# Mutating a nanobody against a bacterial glutaredoxin

The target was a bacterial glutaredoxin: MVTIYTKDYCPYCVQAKNLFTSLGVEFTEVDVTNNPDILMEIVEKTRMRTVPQIFIGDTFLGGYTDVAALHAEGKLLPMLEAK

The starting nanobody, numbered sequentially like the target, was: DVQLVESGGGLVQAGGSLRLSCAASGFTSSNYVDYWGRQAPGKGREWVSGILSKDGVAAYASSVKGRFTISRDNAKNTLYLQMNNLKPEDTALYYCVKLIISDGHYVDPEDGEIYWGQGTQVTVSS

Predicted complex (target, then binder):
Amino acid sequence: MVTIYTKDYCPYCVQAKNLFTSLGVEFTEVDVTNNPDILMEIVEKTRMRTVPQIFIGDTFLGGYTDVAALHAEGKLLPMLEAK
Amino acid sequence: DVQLVESGGGLVQAGGSLRLSCAASGFTSSNYVDYWGRQAPGKGREWVSGILSKDGVAAYASSVKGRFTISRDNAKNTLYLQMNNLKPEDTALYYCVKLIISDGHYVDPEDGEIYWGQGTQVTVSS
């Protein structure tokens, strides 16, 4: 299960969603634009304050550029298939 | 030294349009995010829209989506915000921000190297 934490004004969040859509991968979007408590909870877990923050299940993959790099290395789809 | 200068604000009737400009000088990075933000009297800052310098991917706050369009003229190093169907609640000081992208991790205007302008006032009357 892919979960993407986003803000509505964030262009990299749009790019992240476009990537998973282009791969035919379903994802859940959690919009934190007006939910600072949710954002702070994720920041404590990942130690990153930026969005997007992208997860497979409980595994943090990073932001858009991190996930794009995984995809370019051929690693992203196998991770999705494994869980 | 980086300078951002907003212009194009003014008084407009509800339903009207304005185009804001943000002219940049002294800026040398080719990889950044431009944002428009606004602040109404007695309220906190609200981020309105952002656009990536590299491929022009844009995003919009839900409150303005469908009414506002962000764009850039790369030759003039100028950021624009076309505001249509203006409402009284759009009344605010509007300001532009440039956020330098380093390693792709600093895209939220609250967390990165940020340059900002002084703002231009938009007032929408009923």
């Amino acid at each position: 299960m892919v979960t993407i934490y986003t803000k509505d004004y964030c262009p990299y969040c749009v790019q992240a969603k476009n990537l998973f859509t282009s791969l035919g991968v379903e994802f859940t979007e959690v919009d934190v634009t007006n939910n600072p408590d949710i954002l702070m909870e994720i920041v404590e877990k990942t130690r990153m304050r930026t969005v997007p923050q992208i997860f497979i299940g409980d595994t943090f993959l990073g932001g858009y550029t991190d996930v794009a790099a995984l995809h370019a290395e051929g690693k992203l789809l196998p991770m999705l298939e494994a869980k | 030294d980086v300078q951002l200068v907003e212009s194009g604000g003014g008084l407009v009737q509800a339903g009207g349009s304005l185009r804001l400009s943000c002219a940049a000088s002294g800026f040398t990075s080719s990889n950044y995010v431009d944002y428009w933000g606004r602040q109404a009297p007695g309220k906190g800052r609200e981020w309105v829209s952002g656009i990536l310098s590299k491929d022009g991917v844009a995003a919009y706050a839900s409150s303005v989506k469908g009414r506002f369009t962000i764009s850039r003229d790369n030759a003039k190093n100028t950021l624009y915000l076309q505001m249509n169907n203006l409402k009284p609640e759009d009344t605010a000081l509007y300001y532009c921000v440039k956020l330098i992208i380093s390693d792709g991790h600093y895209v939220d205007p609250e967390d990165g190297e940020i340059y900002w302008g002084q703002g231009t006032q938009v007032t929408v009357s009923s």

All structures and effects described here came from computational prediction and may not reflect real binding.

## Y35->N/L52->Y

The binder's Y35, in CDR1, lay against target Y9 and P11, while L52, in CDR2, rested on P11, Y12 and Q15. The model suggested that Y35->N/L52->Y severely hindered recognition of the target. No reliable pose emerged. Losing one ring and adding another may have spoiled the fit around P11.

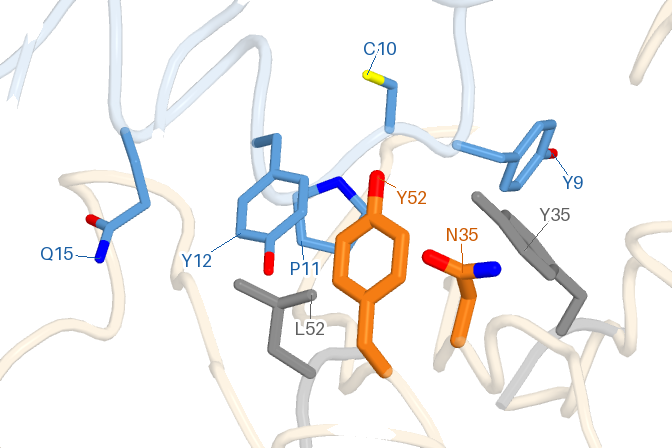
Y35->N/L52->Y near target Y9, P11, Y12 and Q15, with old side chains gray, new ones orange and target residues blue. Only one of the repeated predictions is pictured each time, with dashes for its possible hydrogen bonds; a bond that most other predictions lack is treated as absent in the text.

## V57->T/Y106->D/V107->G

In CDR2, V57 contacted target V14 and Q15; in CDR3, Y106 and V107 only grazed T50. Honestly, this mutant looked like a big step backward in the prediction. The model could not place it convincingly. Glycine may have loosened CDR3, but the mutations were not tested separately.

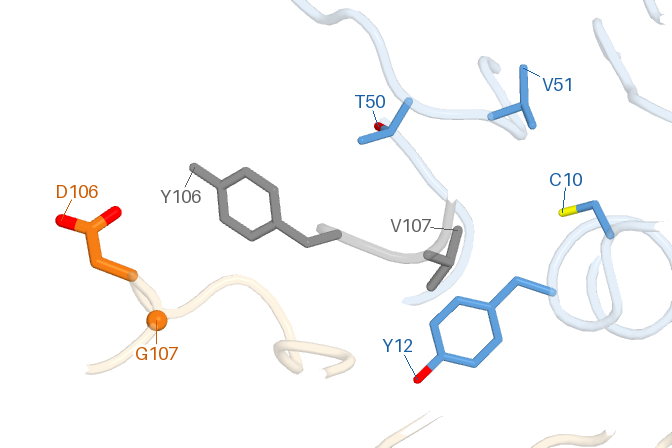
Y106->D/V107->G overlaid on the parent's pose, near target Y12, T50 and V51.

## L52->F/G104->I

Here the leucine on target P11, Y12 and Q15 changed along with CDR3's G104, which brushed Y12 and T65. Following L52->F/G104->I, the nanobody was predicted to bind much more weakly. Its placement was uncertain. Both mutations added bulk near target Y12, where room may have been limited.

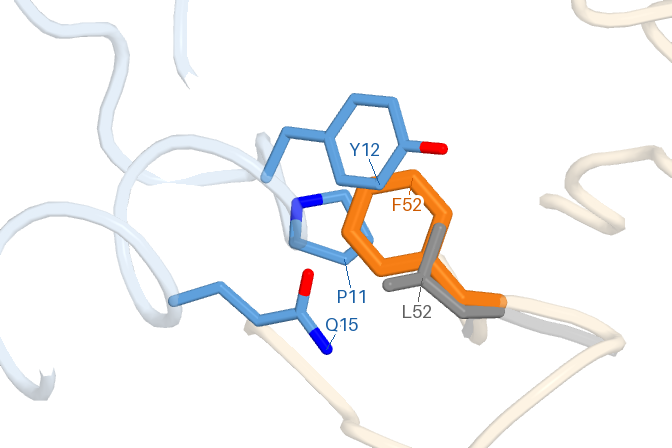
L52->F overlaid on the parent's pose, near target P11, Y12 and Q15.

## D55->N/V57->A/Y106->Q/P109->I

CDR2's D55 hydrogen-bonded to target Q15, and V57 touched V14 and Q15. In CDR3, Y106 skimmed T50 and P109 leaned on Y9. With these four swapped, the nanobody ended up a far weaker binder in the model. Without a trustworthy pose, I could only guess that alanine covered the target helix too thinly.

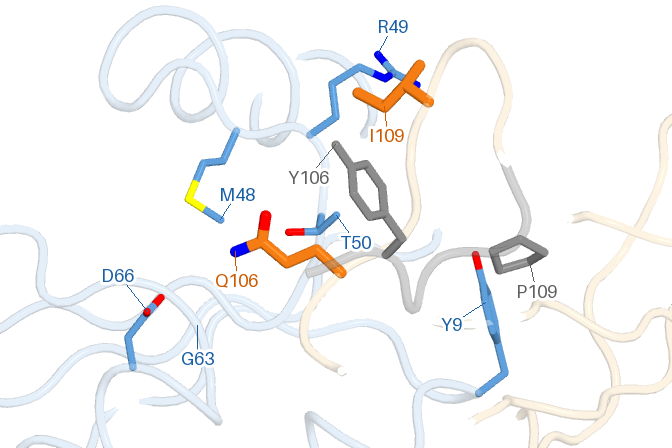
Y106->Q/P109->I overlaid on the parent's pose, near target Y9, R49 and T50.

## L52->R/D103->E

L52 sat on target P11, Y12 and Q15, whereas CDR3's D103 had no lasting contact. Predicted affinity for L52->R/D103->E fell sharply from that of the parent sequence. No dependable complex formed. A long, charged arginine was plausibly a poor match for the proline and tyrosine rings.

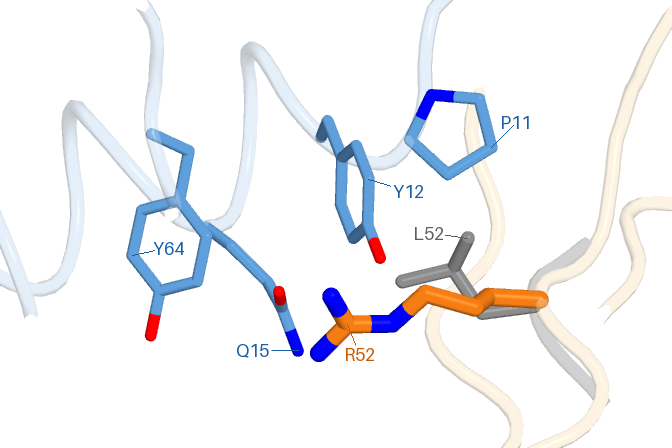
L52->R overlaid on the parent's pose, near target P11, Y12, Q15 and Y64.

## L52->Q/V57->I/G104->D

L52 and V57 together covered the target helix from P11 to Q15, and G104 lightly touched Y12 and T65. The model indicated that this combination badly impaired recognition. It gave no credible pose. Glutamine and aspartate may have brought too much polarity beside target Y12.

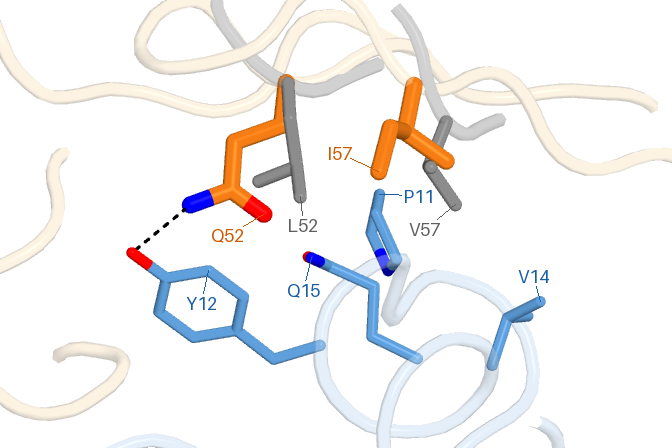
L52->Q/V57->I near target P11, Y12, V14 and Q15.

## G50->Y/D55->E/G104->R/D111->T

CDR2's G50 grazed target Y9 and P11, and G104 grazed Y12 and T65. D55 hydrogen-bonded to Q15, and CDR3's D111 formed a salt bridge with R49. Frankly, the modelled mutant looked like a major setback. It found no settled position, perhaps because large side chains replaced glycines lying close to the target.

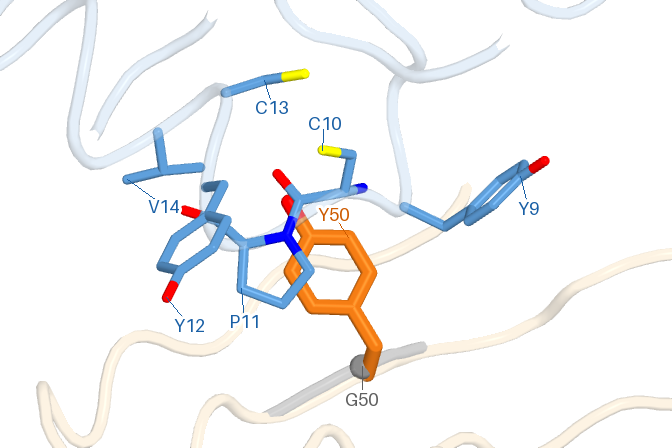
G50->Y overlaid on the parent's pose, near target Y9, C10 and P11.

## L52->R/D103->G/E110->F/D111->Q

L52 lay on the target helix and D111 paired with target R49, while D103 and E110 in CDR3 had no stable partners. After these mutations, computed binding was far weaker. The pose was again unresolved. Arginine at 52 had now fared poorly in two combinations, though removing three acids could also have mattered near target K7 and R49.

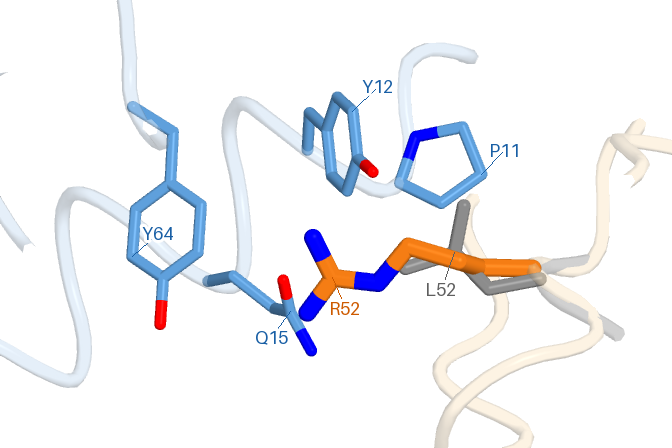
L52->R overlaid on the parent's pose, beside target P11, Y12 and Q15.

## V57->Y/D103->R

V57 rested on target V14 and Q15, and D103 made no consistent contact. Swapping in V57->Y/D103->R left a much weaker predicted binder. The model could not settle on a complex. Tyrosine may have been too large against the helix, although the charge reversal could also have contributed.

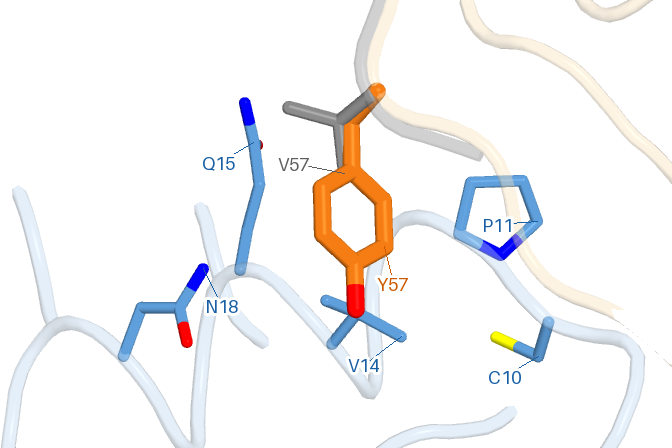
V57->Y overlaid on the parent's pose, near target V14, Q15 and N18.

## D55->F/V57->T/Y106->D/E110->D

D55 hydrogen-bonded to target Q15, V57 touched V14 and Q15, Y106 brushed T50, and E110 had no regular partner. Predicted affinity improved over the starting design, and this mutant became the parent sequence.

F55 now lay against target Q15, while T57 kept valine's contacts and added a hydrogen bond to Q15. Threonine resembles valine in shape but carries a hydroxyl, which probably suited this partly polar surface. D106 nestled against target Y12, G63 and Y64 and hydrogen-bonded to the backbone of Y64 and T65. D110 formed a salt bridge with target K7, and the binder's I101 reached Y12. V57->T and Y106->D had fared badly alongside V107->G, so their effect apparently depended on the accompanying mutations.

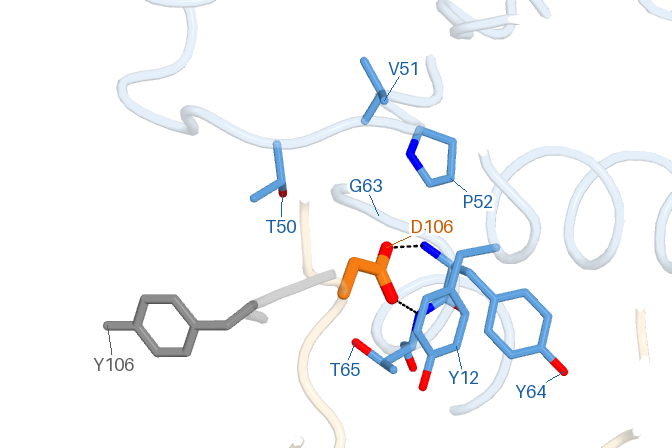
Y106->D near target Y12, G63, Y64 and T65, with the old binder overlaid on the new pose.

## V33->L/D106->N

CDR1's V33 only skimmed target P11 and Y12, while D106 held the backbone of Y64 and T65. The model suggested that V33->L/D106->N hindered recognition, so it was dropped. L33 contacted target P11, but N106 touched P52 and lacked the backbone hydrogen bonds. A carboxylate may have accepted those bonds better than a neutral amide.

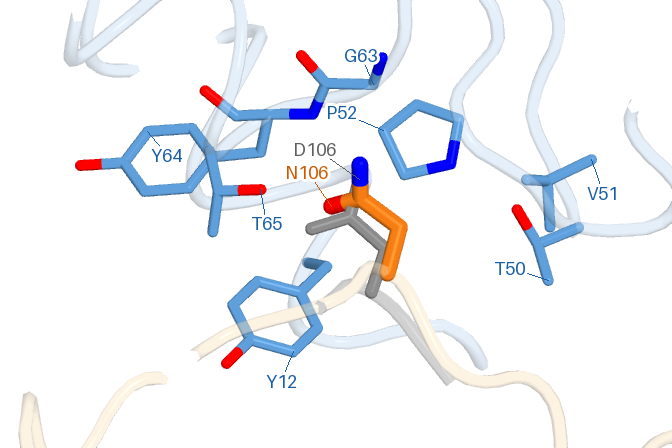
D106->N near target P52, Y64 and T65.

## A58->T/P109->D

CDR2's A58 lightly touched target P11 and V14, and P109 lay on Y9. Honestly, this mutant looked like an improvement in the prediction, and it became the parent sequence. T58 remained marginal, D109 merely brushed target T50, and D106 lost its contacts with Y12, G63 and the Y64 backbone. The contacts did not explain the gain.

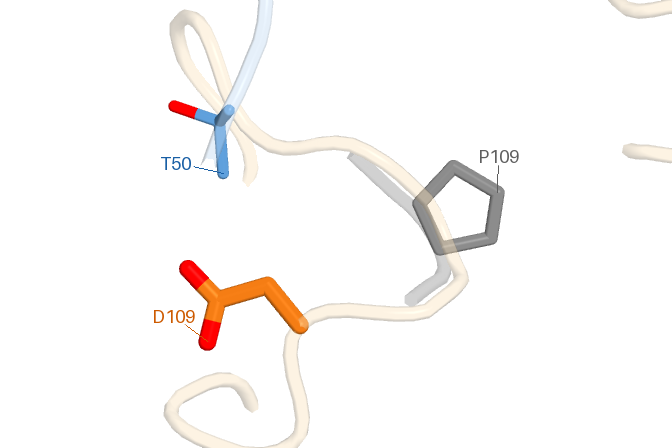
P109->D near target T50, with the old binder overlaid on the new pose.

## S29->Y/V33->I/F55->G/D106->Y

In this parent, CDR1's S29 had no steady partner, V33 touched target Y12, F55 lay on Q15 and Y64, and D106 now formed a salt bridge with K7. Following these mutations, the nanobody was expected to bind more weakly, and the parent stayed. I33 reached target P11 and Y12, but Y29, G55 and Y106 held nothing consistently. The binder's L52 and T57 also lost their packing and hydrogen bond, respectively, with Q15, suggesting that the phenylalanine had helped seat CDR2.

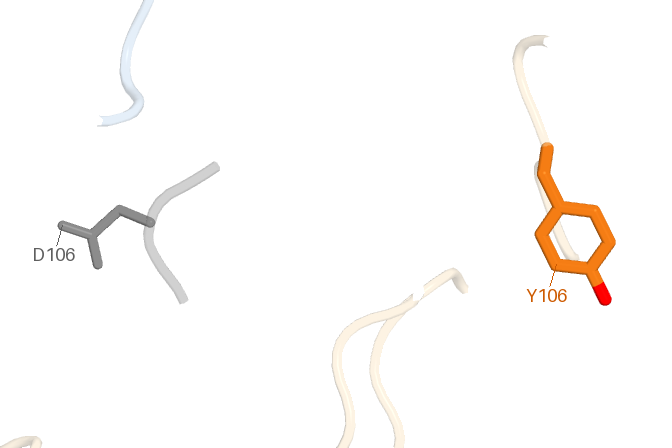
D106->Y with the old binder overlaid on the new pose, and no target residue close enough to draw.

## F55->G/T58->A/H105->S

F55 covered target Q15 and Y64, T58 grazed P11 and V14, and CDR3's H105 rested on T50. With these swaps, the nanobody came out a far weaker binder in the model. No convincing pose remained. Both mutants carrying F55->G had declined, consistent with a useful ring there, though neither isolated it.

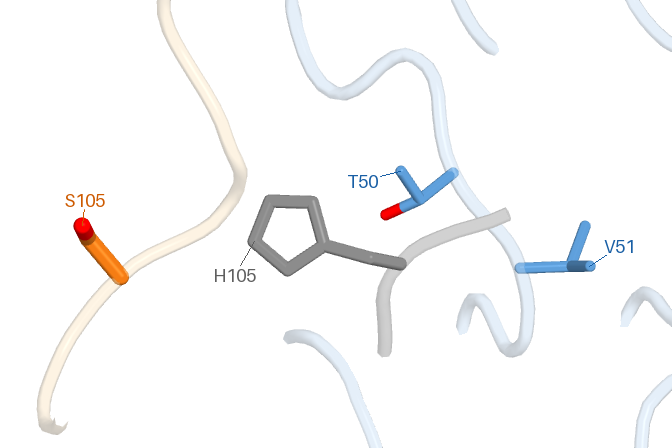
H105->S overlaid on the parent's pose, near target T50 and V51.

## V33->I/I101->T/I114->H

V33 touched target Y12, while CDR3's I101 and I114 had no persistent contact in this parent. Computed affinity rose, and the mutant became the parent sequence. I33 spanned target P11 and Y12, T101 grazed Y12, and H114 still had no partner. The binder's D103 gained a backbone hydrogen bond to target T65, and D106 bonded to the V51 backbone. Isoleucine may have filled space beside P11, but it had also appeared in a weaker mutant, so subtle reseating of CDR3 may have mattered too.

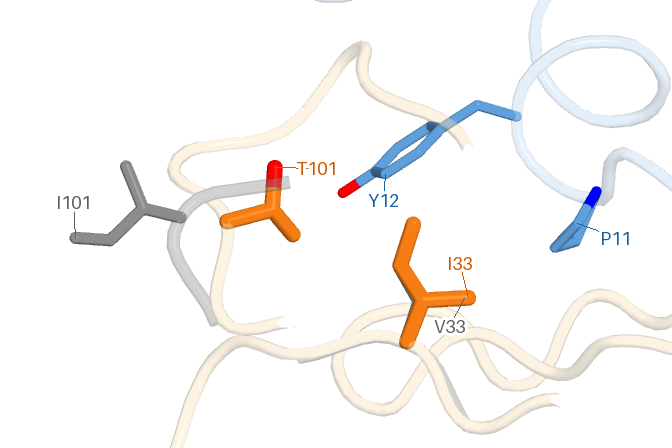
V33->I/I101->T near target P11 and Y12.

## S102->P/D108->I

In CDR3, S102 brushed target T65, while D108 formed a salt bridge with K7 and a hydrogen bond with Y9. The model suggested that S102->P/D108->I greatly hindered recognition, and it was discarded. P102 made no steady contact. I108 lay against target L39, R49, T50 and V51, with a backbone hydrogen bond to R49. However, D106 lost its hold on T50 and V51, and L52 lost Q15. The new packing probably could not replace the polar anchor, and proline may have distorted the loop.

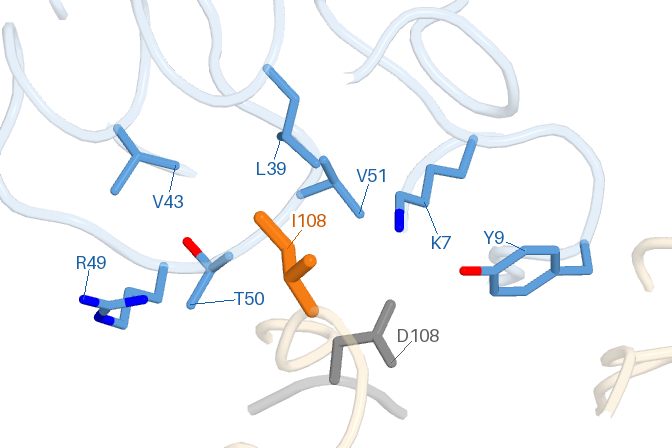
D108->I near target K7, Y9, L39, R49, T50 and V51.

## The final design and what the target favored

The best design carried V33->I/D55->F/V57->T/A58->T/I101->T/Y106->D/P109->D/E110->D/I114->H. It was predicted to bind far better than the start, with a confidently modelled interface.

Its sequence was: DVQLVESGGGLVQAGGSLRLSCAASGFTSSNYIDYWGRQAPGKGREWVSGILSKFGTTAYASSVKGRFTISRDNAKNTLYLQMNNLKPEDTALYYCVKLITSDGHDVDDDDGEHYWGQGTQVTVSS

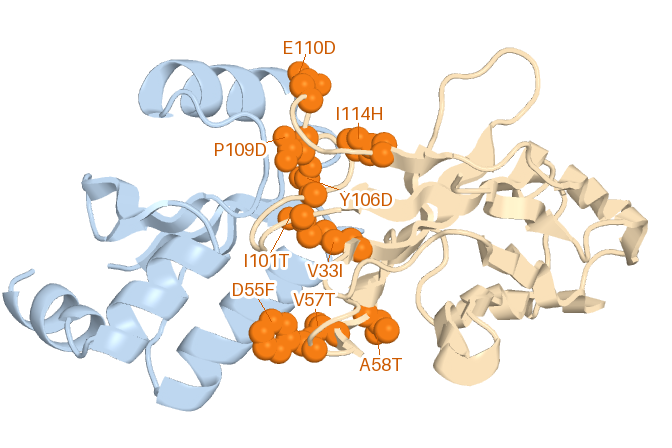
The final complex, with the target pale blue, the binder pale orange and side chains differing from the start as orange spheres.

The predictions favored a close, largely nonpolar fit over target Y9 to Q15. The binder's I33, Y35, L52 and A59 surrounded P11, while W47 and V107 lay on Y9. An aromatic at 55 covered target Y12, Q15 and Y64, and a small hydroxyl-bearing residue at 57 bonded to Q15. Framework Y60 and S62 hydrogen-bonded to target D8.

In CDR3, the predictions favored short acidic side chains. D108 paired with target K7, D110 with R49, and D106 bonded to the V51 backbone, although the partners of D106 and D110 shifted between models. The backbone at D103 and G104 held target T65.

They disfavored aromatic or polar replacements for L52, side chains at G104, glycine at 55, and loss of the acid at 106 or 108. Every mutant carried several mutations, so these preferences remained inferences from combinations.